Target, a TetR family transcriptional regulator from Peptoniphilus: MKDEITESIIECGKNEFLENGFEKASLQEICKKSNITTGAFYRRFKSKTDLFETIVSPSVLSVKNLVSSPNDDVPTFIRKVLNGNQDEDTLLNFFEHRDNIILLLNAAEGTKYAEFFHNVAKSMSDVAYKYLSSMEEAHEISEEELHIFMSSYLQAIFEAVVHAQNKDEYRTYVENLNKFYNWEKILTD

Starting binder, a nanobody (VHH) of 120 residues: QVQLVESGGGLVQPGGSLRLSCAASGFTISEYAMSWVRQAPGEGFEWVSSILADGSTRDGDSAKGRFTTSRDDAKNTLYLQMSNLQPEDTGVYYCATLTWDDIGTITLSWGQGTQVTVSS

A model of the two together, with the target as the first chain:
């Protein structure tokens, strides 16, 4: 059970990071809004960096599980990525982590997560292309097209997370995005 | 850094058996799905089989009924038991995995391969 002080620090820290970004966020302002001393802060977190990483780590885990489950072998990963066949409940769970995804997208400069979503998009397309170009069967999509389409799809999902007002609206956006991005037709043409 | 080293290949007669090994380092194999792929002379890569993190296995069409994938978590080693080998099974066998770091990078890794030759 987390204590109430720890929960308050996390909430006030999240709001400070959303407002100012990691680099400009004020530890003193976080403590002031949490109604605690800096001593009480340091008993729970080693640094501003430690607080940020604690806040976003559930969202990092959620993205990892969406993209590369421990039960996804290489062929399954490629099919899942290229066909857009994502578990609807997993995609909808992104909305439960909305603020933290916004932190990773917009507020992570100065942390190890500054390039997080770029790394995901780039490496997903690189892995998919490396695997497809190694297989016996011919495919028509170019490396550049795969990278463009993968990056634009991921960005569209992230815009849906940012702009949706509630989980039902987000669900509608995701369902329509998956109809629009017809990966099976793209890869077979 | 992730390293995969395949071994156990060799020359066998048709109908024979081999056991391939893949020694892994730099990651824990029980945390990731592991796959066997092969490349026959002059051809592309063909997926052979996988073992998933939960221990369940998936077999490609060429492997069904003849090959068994397993792992030894204490040794961090993946195995492929091959039986009833035929000349069309000749090729270089690789183990492969996808790993993920904590900054969003996904990496496909495989080793140098081990040669399997099936001929009379």
């Amino acid at each position: 059970m987390k204590d109430e002080i720890t929960e308050s620090i996390i909430e006030c820290g999240k709001n400070e990071f959303l407002e100012n970004g990691f680099e400009k966020a004020s530890l003193q302002e976080i403590c002031k809004k949490s109604n605690i001393t800096t001593g009480a802060f340091y008993r729970r977190f080693k640094s501003k960096t430690d607080l940020f990483e604690t806040i976003v780590s559930p969202s990092v885990l959620s993205v990892k599980n969406l993209v590369s489950s421990p039960n996804d072998d290489v062929p399954t990963f490629i099919r899942k990525v290229l066909n857009g066949n994502q578990d609807e409940d997993t995609l909808l769970n992104f909305f439960e982590h909305r603020d933290n995804i916004i932190l990773l997208l917009n507020a992570a400069e100065g942390t190890k997560y500054a390039e997080f979503f770029h790394n995901v998009a780039k490496s997903m397309s690189d892995v998919a292309y490396k695997y497809l170009s190694s297989m016996e069967e011919a495919h028509e999509i170019s490396e550049e097209e795969l990278h463009i389409f993968m990056s634009s799809y991921l960005q569209a999902i992230f815009e849906a997370v940012v702009h949706a007002q509630n989980k039902d609206e987000y669900r509608t956006y995701v369902e329509n995005l998956n109809k629009f991005y017809n990966w099976e037709k793209i890869l077979t043409d | 850094q992730v390293q995969l080293v395949e071994s156990g290949g060799g020359l066998v007669q048709p109908g024979g058996s081999l056991r391939l090994s893949c020694a892994a380092s730099g990651f824990t194999i029980s945390e990731y799905a592991m796959s066997w792929v092969r490349q026959a002379p002059g051809e592309g890569f063909e997926w052979v089989s996988s073992i998933l993190a939960d221990g369940s296995t998936r077999d490609g069409d060429s492997a069904k009924g003849r090959f068994t994938t397993s792992r030894d978590d204490a040794k961090n080693t993946l195995y492929l038991q091959m039986s009833n080998l035929q000349p069309e099974d000749t090729g270089v066998y690789y183990c492969a995995t996808l790993t993920w770091d904590d900054i969003g990078t996904i990496t496909l890794s495989w080793g140098q391969g081990t040669q399997v030759t099936v001929s009379s």

The site spans two stretches of the target. One runs from K64 to F77 and includes the loop P70 to D73; the other, largely helical, runs from K112 to E136. Numbering is sequential along each chain and follows no antibody scheme. All structures and effects on binding here are computed predictions, not measurements. Each variant makes one swap in the incumbent, the best binder so far, and is compared with it.

Q: In the binder's CDR3, I103 rests against target K112 and makes a backbone hydrogen bond to target N119. How is the I103V variant predicted to fare against the incumbent?

A: About equally, so the starting design stays. Valine keeps both contacts, which suggests that isoleucine's extra methyl group contributes little.

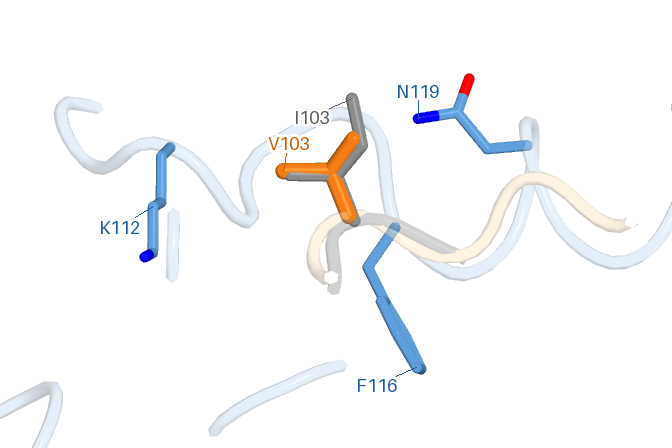
I103V is shown with target K112, F116 and N119, the old side chain in gray, the new one in orange and target residues in blue. In every panel, a dashed line is a polar contact in that particular model; the text goes by what most predictions agree on, which may be fewer bonds.

Q: L52, in CDR2, touches N71 and D73 of the target loop. Does L52K leave predicted binding intact?

A: Yes, essentially untouched, and the incumbent stays. Lysine keeps the contact with target N71 but loses the one with D73. Although that aspartate is close by, the new positive charge forms no salt bridge.

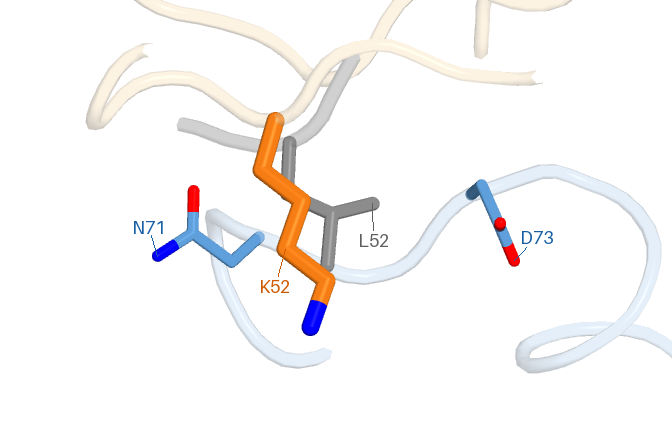
L52K is shown beside target N71 and D73.

Q: L108, in CDR3, lies against target V127 and K130. If L108V went into the binder, would the modelled complex be more or less stable?

A: Less stable, so the swap is dropped. Valine touches target V74 and V127 but no longer K130, and binder L98 loses its contacts with V74 and V127. The shorter side chain probably fills this nonpolar patch less well.

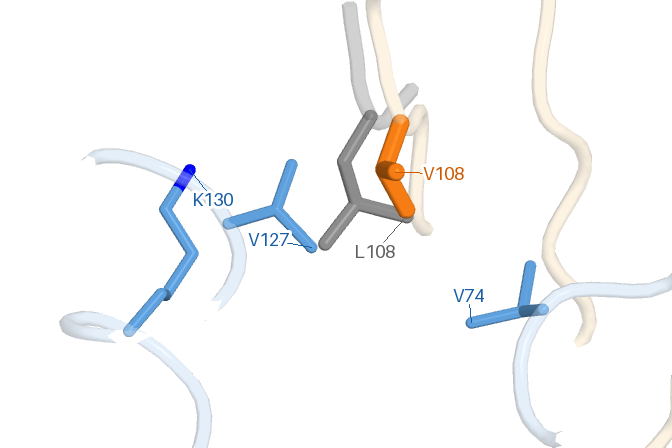
L108V appears with target V74, V127 and K130.

Q: L98, in CDR3, sits against target V74, F77 and V127. Does L98F hurt or help predicted binding?

A: Neither, and leucine stays. Phenylalanine reaches the same residues. Binder S35 gains contact with target V74, including a hydrogen bond to its backbone, and binder I106 settles against target S123, while binder L52 loses target N71. The patch seems to accept a ring without rewarding it.

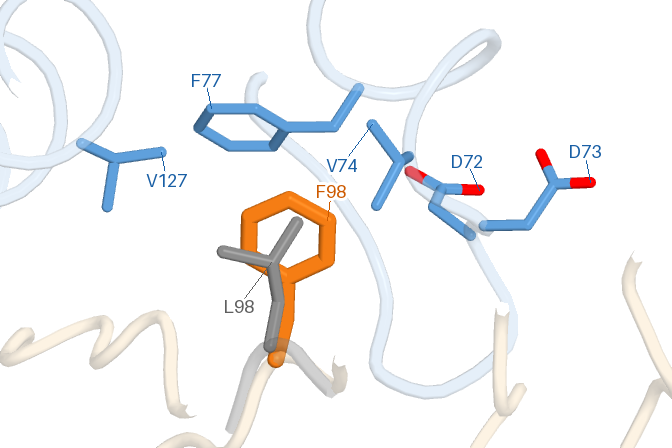
L98F is shown with target residues including V74, F77 and V127.

Q: The backbone of G104, in CDR3, hydrogen bonds to target V120 and S123. Would G104Y hurt the binder's predicted grip?

A: No, binding should hold steady, and the incumbent remains. Tyrosine trades those bonds for contacts with target V60, K64 and F116. Binder D102 also loses its salt bridge to target K112, and binder I103 its bond to target N119. The new packing may roughly repay the lost polar contacts.

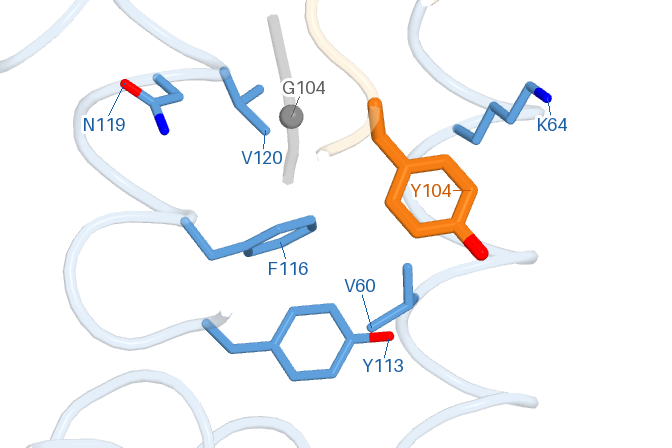
G104Y appears among target V60, K64, F116, N119 and V120.

Q: D54, in CDR2, makes a backbone hydrogen bond to target N71. How is D54P expected to compare with the incumbent?

A: It fares about the same and is not kept. Proline, which has no backbone NH, leans on target N71 in place of the hydrogen bond. The acidic side chain appears dispensable.

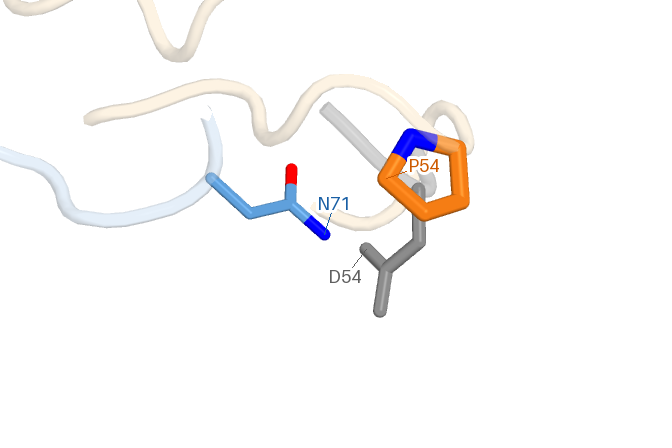
D54P is shown next to target N71.

Q: A33, in CDR1, touches target D73 and shares a backbone-to-backbone hydrogen bond with target P70. Is binding predicted to survive A33Y intact?

A: No, it is impaired, and alanine stays. Tyrosine contacts target D72 and D73, but the bond to P70 goes, as does the backbone bond between binder F45 and target S134. A bulky ring may hold the binder's backbone away from the loop.

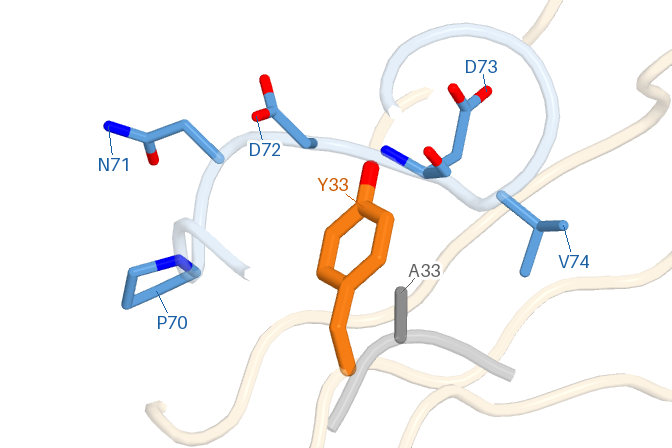
A33Y is shown against target residues P70 to V74.

Q: I106, in CDR3, contacts target F77 and M124 and makes a backbone hydrogen bond to target S123. With I106N, would the modelled complex be more or less stable?

A: Less stable, so the swap is discarded. Asparagine adds a hydrogen bond to S123 but gives up F77 and M124, and binder W100 loses target V67. The new bond apparently cannot make up for placing a polar amide on a greasy surface.

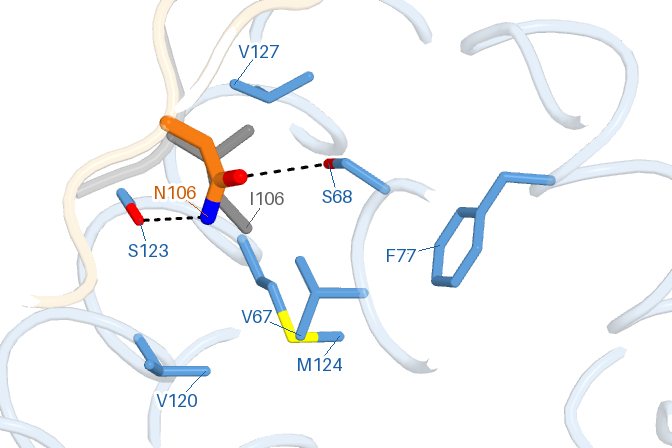
I106N appears with target residues including V67, F77, S123 and M124.

Q: T105, in CDR3, only grazes target N119 and S123. Is T105V expected to hurt or help binding?

A: Neither, and threonine remains. Valine, similar in shape but with a methyl for the hydroxyl, sits more firmly against target N119. That contact seems too minor to matter.

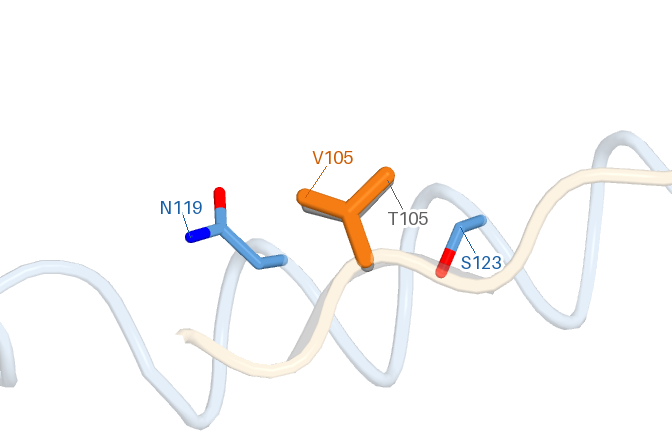
T105V is shown near target N119 and S123.

Q: Y32, in CDR1, makes only glancing contact with target P70. Would Y32N hurt the binder's predicted grip?

A: No, it would improve it, and this variant becomes the incumbent. Asparagine also only brushes P70, so local contacts do not explain the gain. Elsewhere, binder T105 and I106 close onto target S123, and binder L108 onto target V74, hinting at an indirect effect on how CDR3 sits.

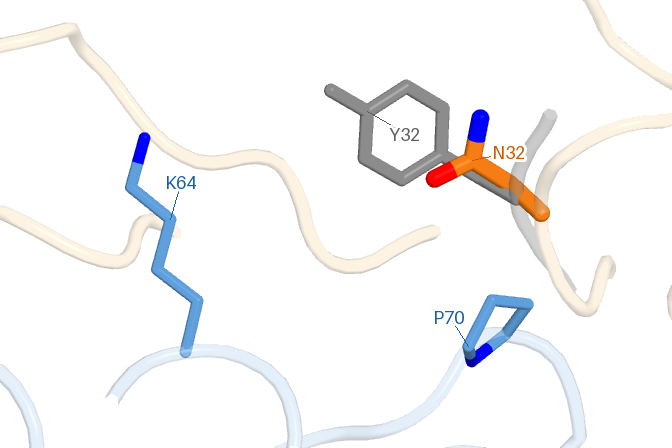
Y32N appears with target K64 and P70.

Q: S56, in CDR2, has no lasting contact with the target. How is S56A predicted to fare against the incumbent, which now carries Y32N?

A: It fares worse and is dropped. Alanine has no steady contact either, so the cause is unclear. Binder A53 loses a backbone bond to target P70, and binder T105 and I106 lose their packing against target S123, although binder G104 gains a backbone bond there.

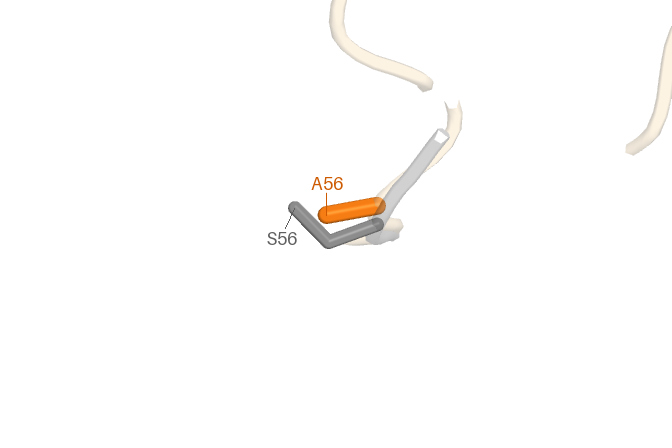
S56A is shown with no target residue close enough to draw.

Q: In the incumbent's CDR3, I103 still touches target K112 and bonds to target N119. Does I103L leave predicted binding intact?

A: No, it impairs binding, and isoleucine stays. Leucine keeps both contacts and adds target Y113, while binder W100 gains target V63 and F116. However, binder D101 loses a backbone bond to target K64, and packing against target S123 is lost. Moving the side chain's branch point outward may reshape CDR3.

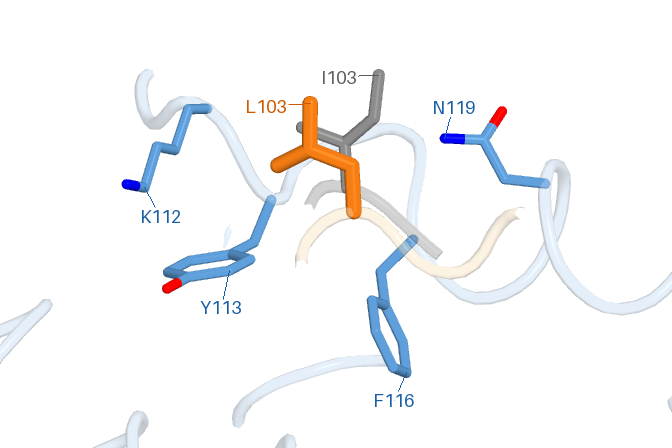
I103L is shown with target K112, Y113, F116 and N119.

Q: Take the same binder residue, I103, with its contacts to target K112 and N119. If I103V joined Y32N, would the modelled complex be more or less stable?

A: About equally stable, and the incumbent is unchanged. As in the starting design, valine preserves both contacts. Like isoleucine and unlike leucine, it branches at the beta carbon, next to the backbone, which may be what suits this position.

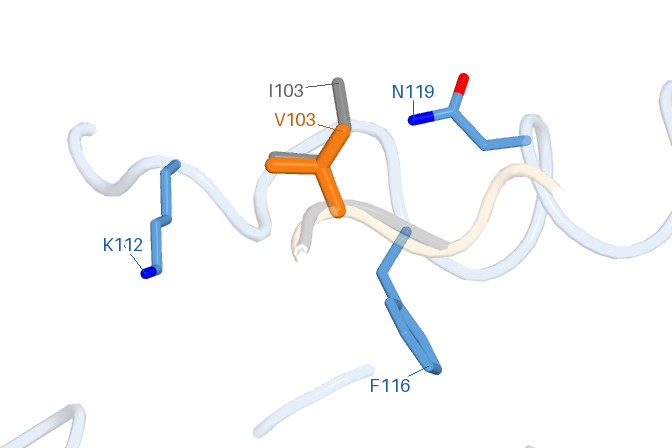
I103V appears beside target K112, F116 and N119.

Q: Again at binder I103, which meets target K112 and N119, does I103T hurt or help predicted binding?

A: It hurts greatly and is rejected. Threonine keeps the backbone bond to N119 but loses K112. As with leucine, binder W100 gains contacts while the bond to target K64 and the packing against target S123 disappear. Since threonine is shaped like valine, the position probably needs nonpolar character as well as beta branching.

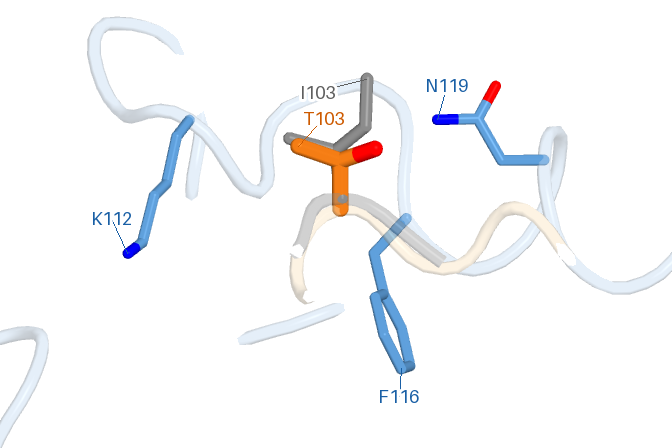
I103T is shown with target K112, F116 and N119.

Q: In the incumbent's CDR3, L108 rests on target V74 and V127. Would L108G hurt the binder's predicted grip?

A: Yes, it would weaken it severely, so leucine stays. Glycine scarcely reaches V127, and binder A53 loses its hold on target P70. Removing the side chain likely leaves a gap over the nonpolar patch and may make CDR3 more flexible.

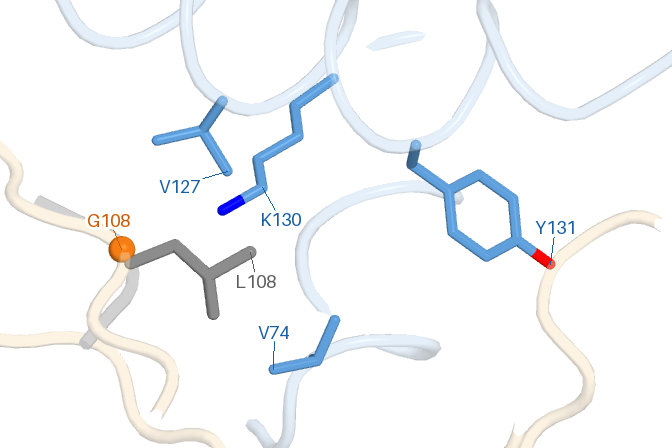
L108G appears with target V74, V127, K130 and Y131.

Q: L108R replaces the same binder leucine over target V74 and V127. How is this variant predicted to fare against the incumbent?

A: Far worse, and it is discarded. The arginine cannot be placed reliably, so no contacts can be assigned to it. A long, charged side chain is plausibly a poor match for two valines, especially with target K130 nearby.

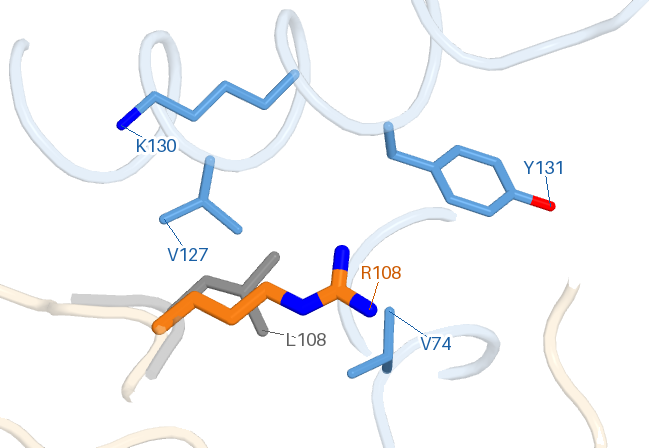
L108R is shown near target V74, V127, K130 and Y131.

Q: In the incumbent's CDR3, I106 touches target F77, S123 and M124, with a backbone hydrogen bond to S123. Does I106L leave predicted binding intact?

A: Yes, and it improves it, making this variant the incumbent. Leucine keeps F77 and the backbone bond, and trades packing against S123 and M124 for target S68 and V127. Binder T105 also loses its contact with S123. Unlike asparagine, leucine keeps the position nonpolar, and its shape may fit this surface better than isoleucine's.

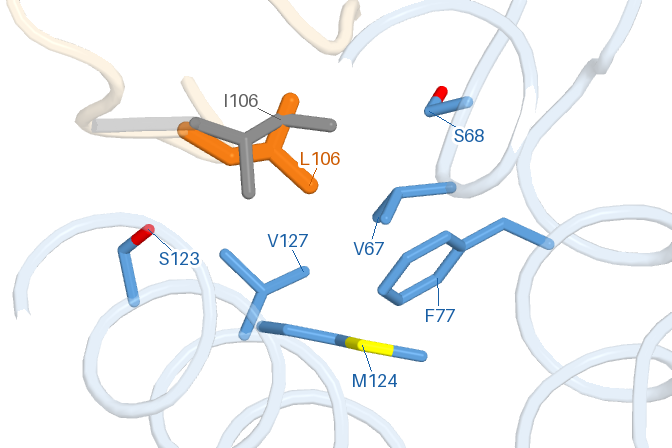
I106L appears among target S68, F77, S123, M124 and V127.

The best design overall is Y32N/I106L. It is predicted to bind far better than the start, and its interface is modelled with confidence.

Final sequence: QVQLVESGGGLVQPGGSLRLSCAASGFTISENAMSWVRQAPGEGFEWVSSILADGSTRDGDSAKGRFTTSRDDAKNTLYLQMSNLQPEDTGVYYCATLTWDDIGTLTLSWGQGTQVTVSS

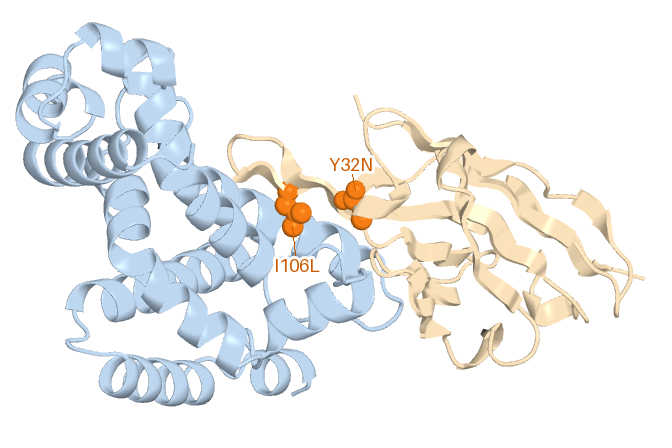
The whole final complex is shown with the target in pale blue, the binder in pale orange and the side chains changed by Y32N/I106L as orange spheres.

For this target, the predictions favor a CDR3 that covers the patch of target V74, F77 and V127 with sizeable nonpolar side chains. In the binder, that means leucine at 106 and 108, and leucine or phenylalanine at 98. Binder position 103, against target K112, does best with isoleucine or valine. Nearby, binder W100 lies on target K64, V67 and V120, and binder D102 pairs with target K112, though neither is tested by a swap.

The target loop from P70 to D73 is held by backbone hydrogen bonds from binder A33, A53 and D54, and by the untested binder side chains S50 and R58, which engage D73. Here the predictions favor a small residue at binder position 33 and asparagine over tyrosine at 32. The swaps tried at binder positions 52, 54, 104 and 105 are tolerated without gain.

The predictions argue against shrinking or charging binder position 108, a polar side chain at 103 or 106, leucine at 103, a bulky ring at 33 and, for unclear reasons, alanine at 56.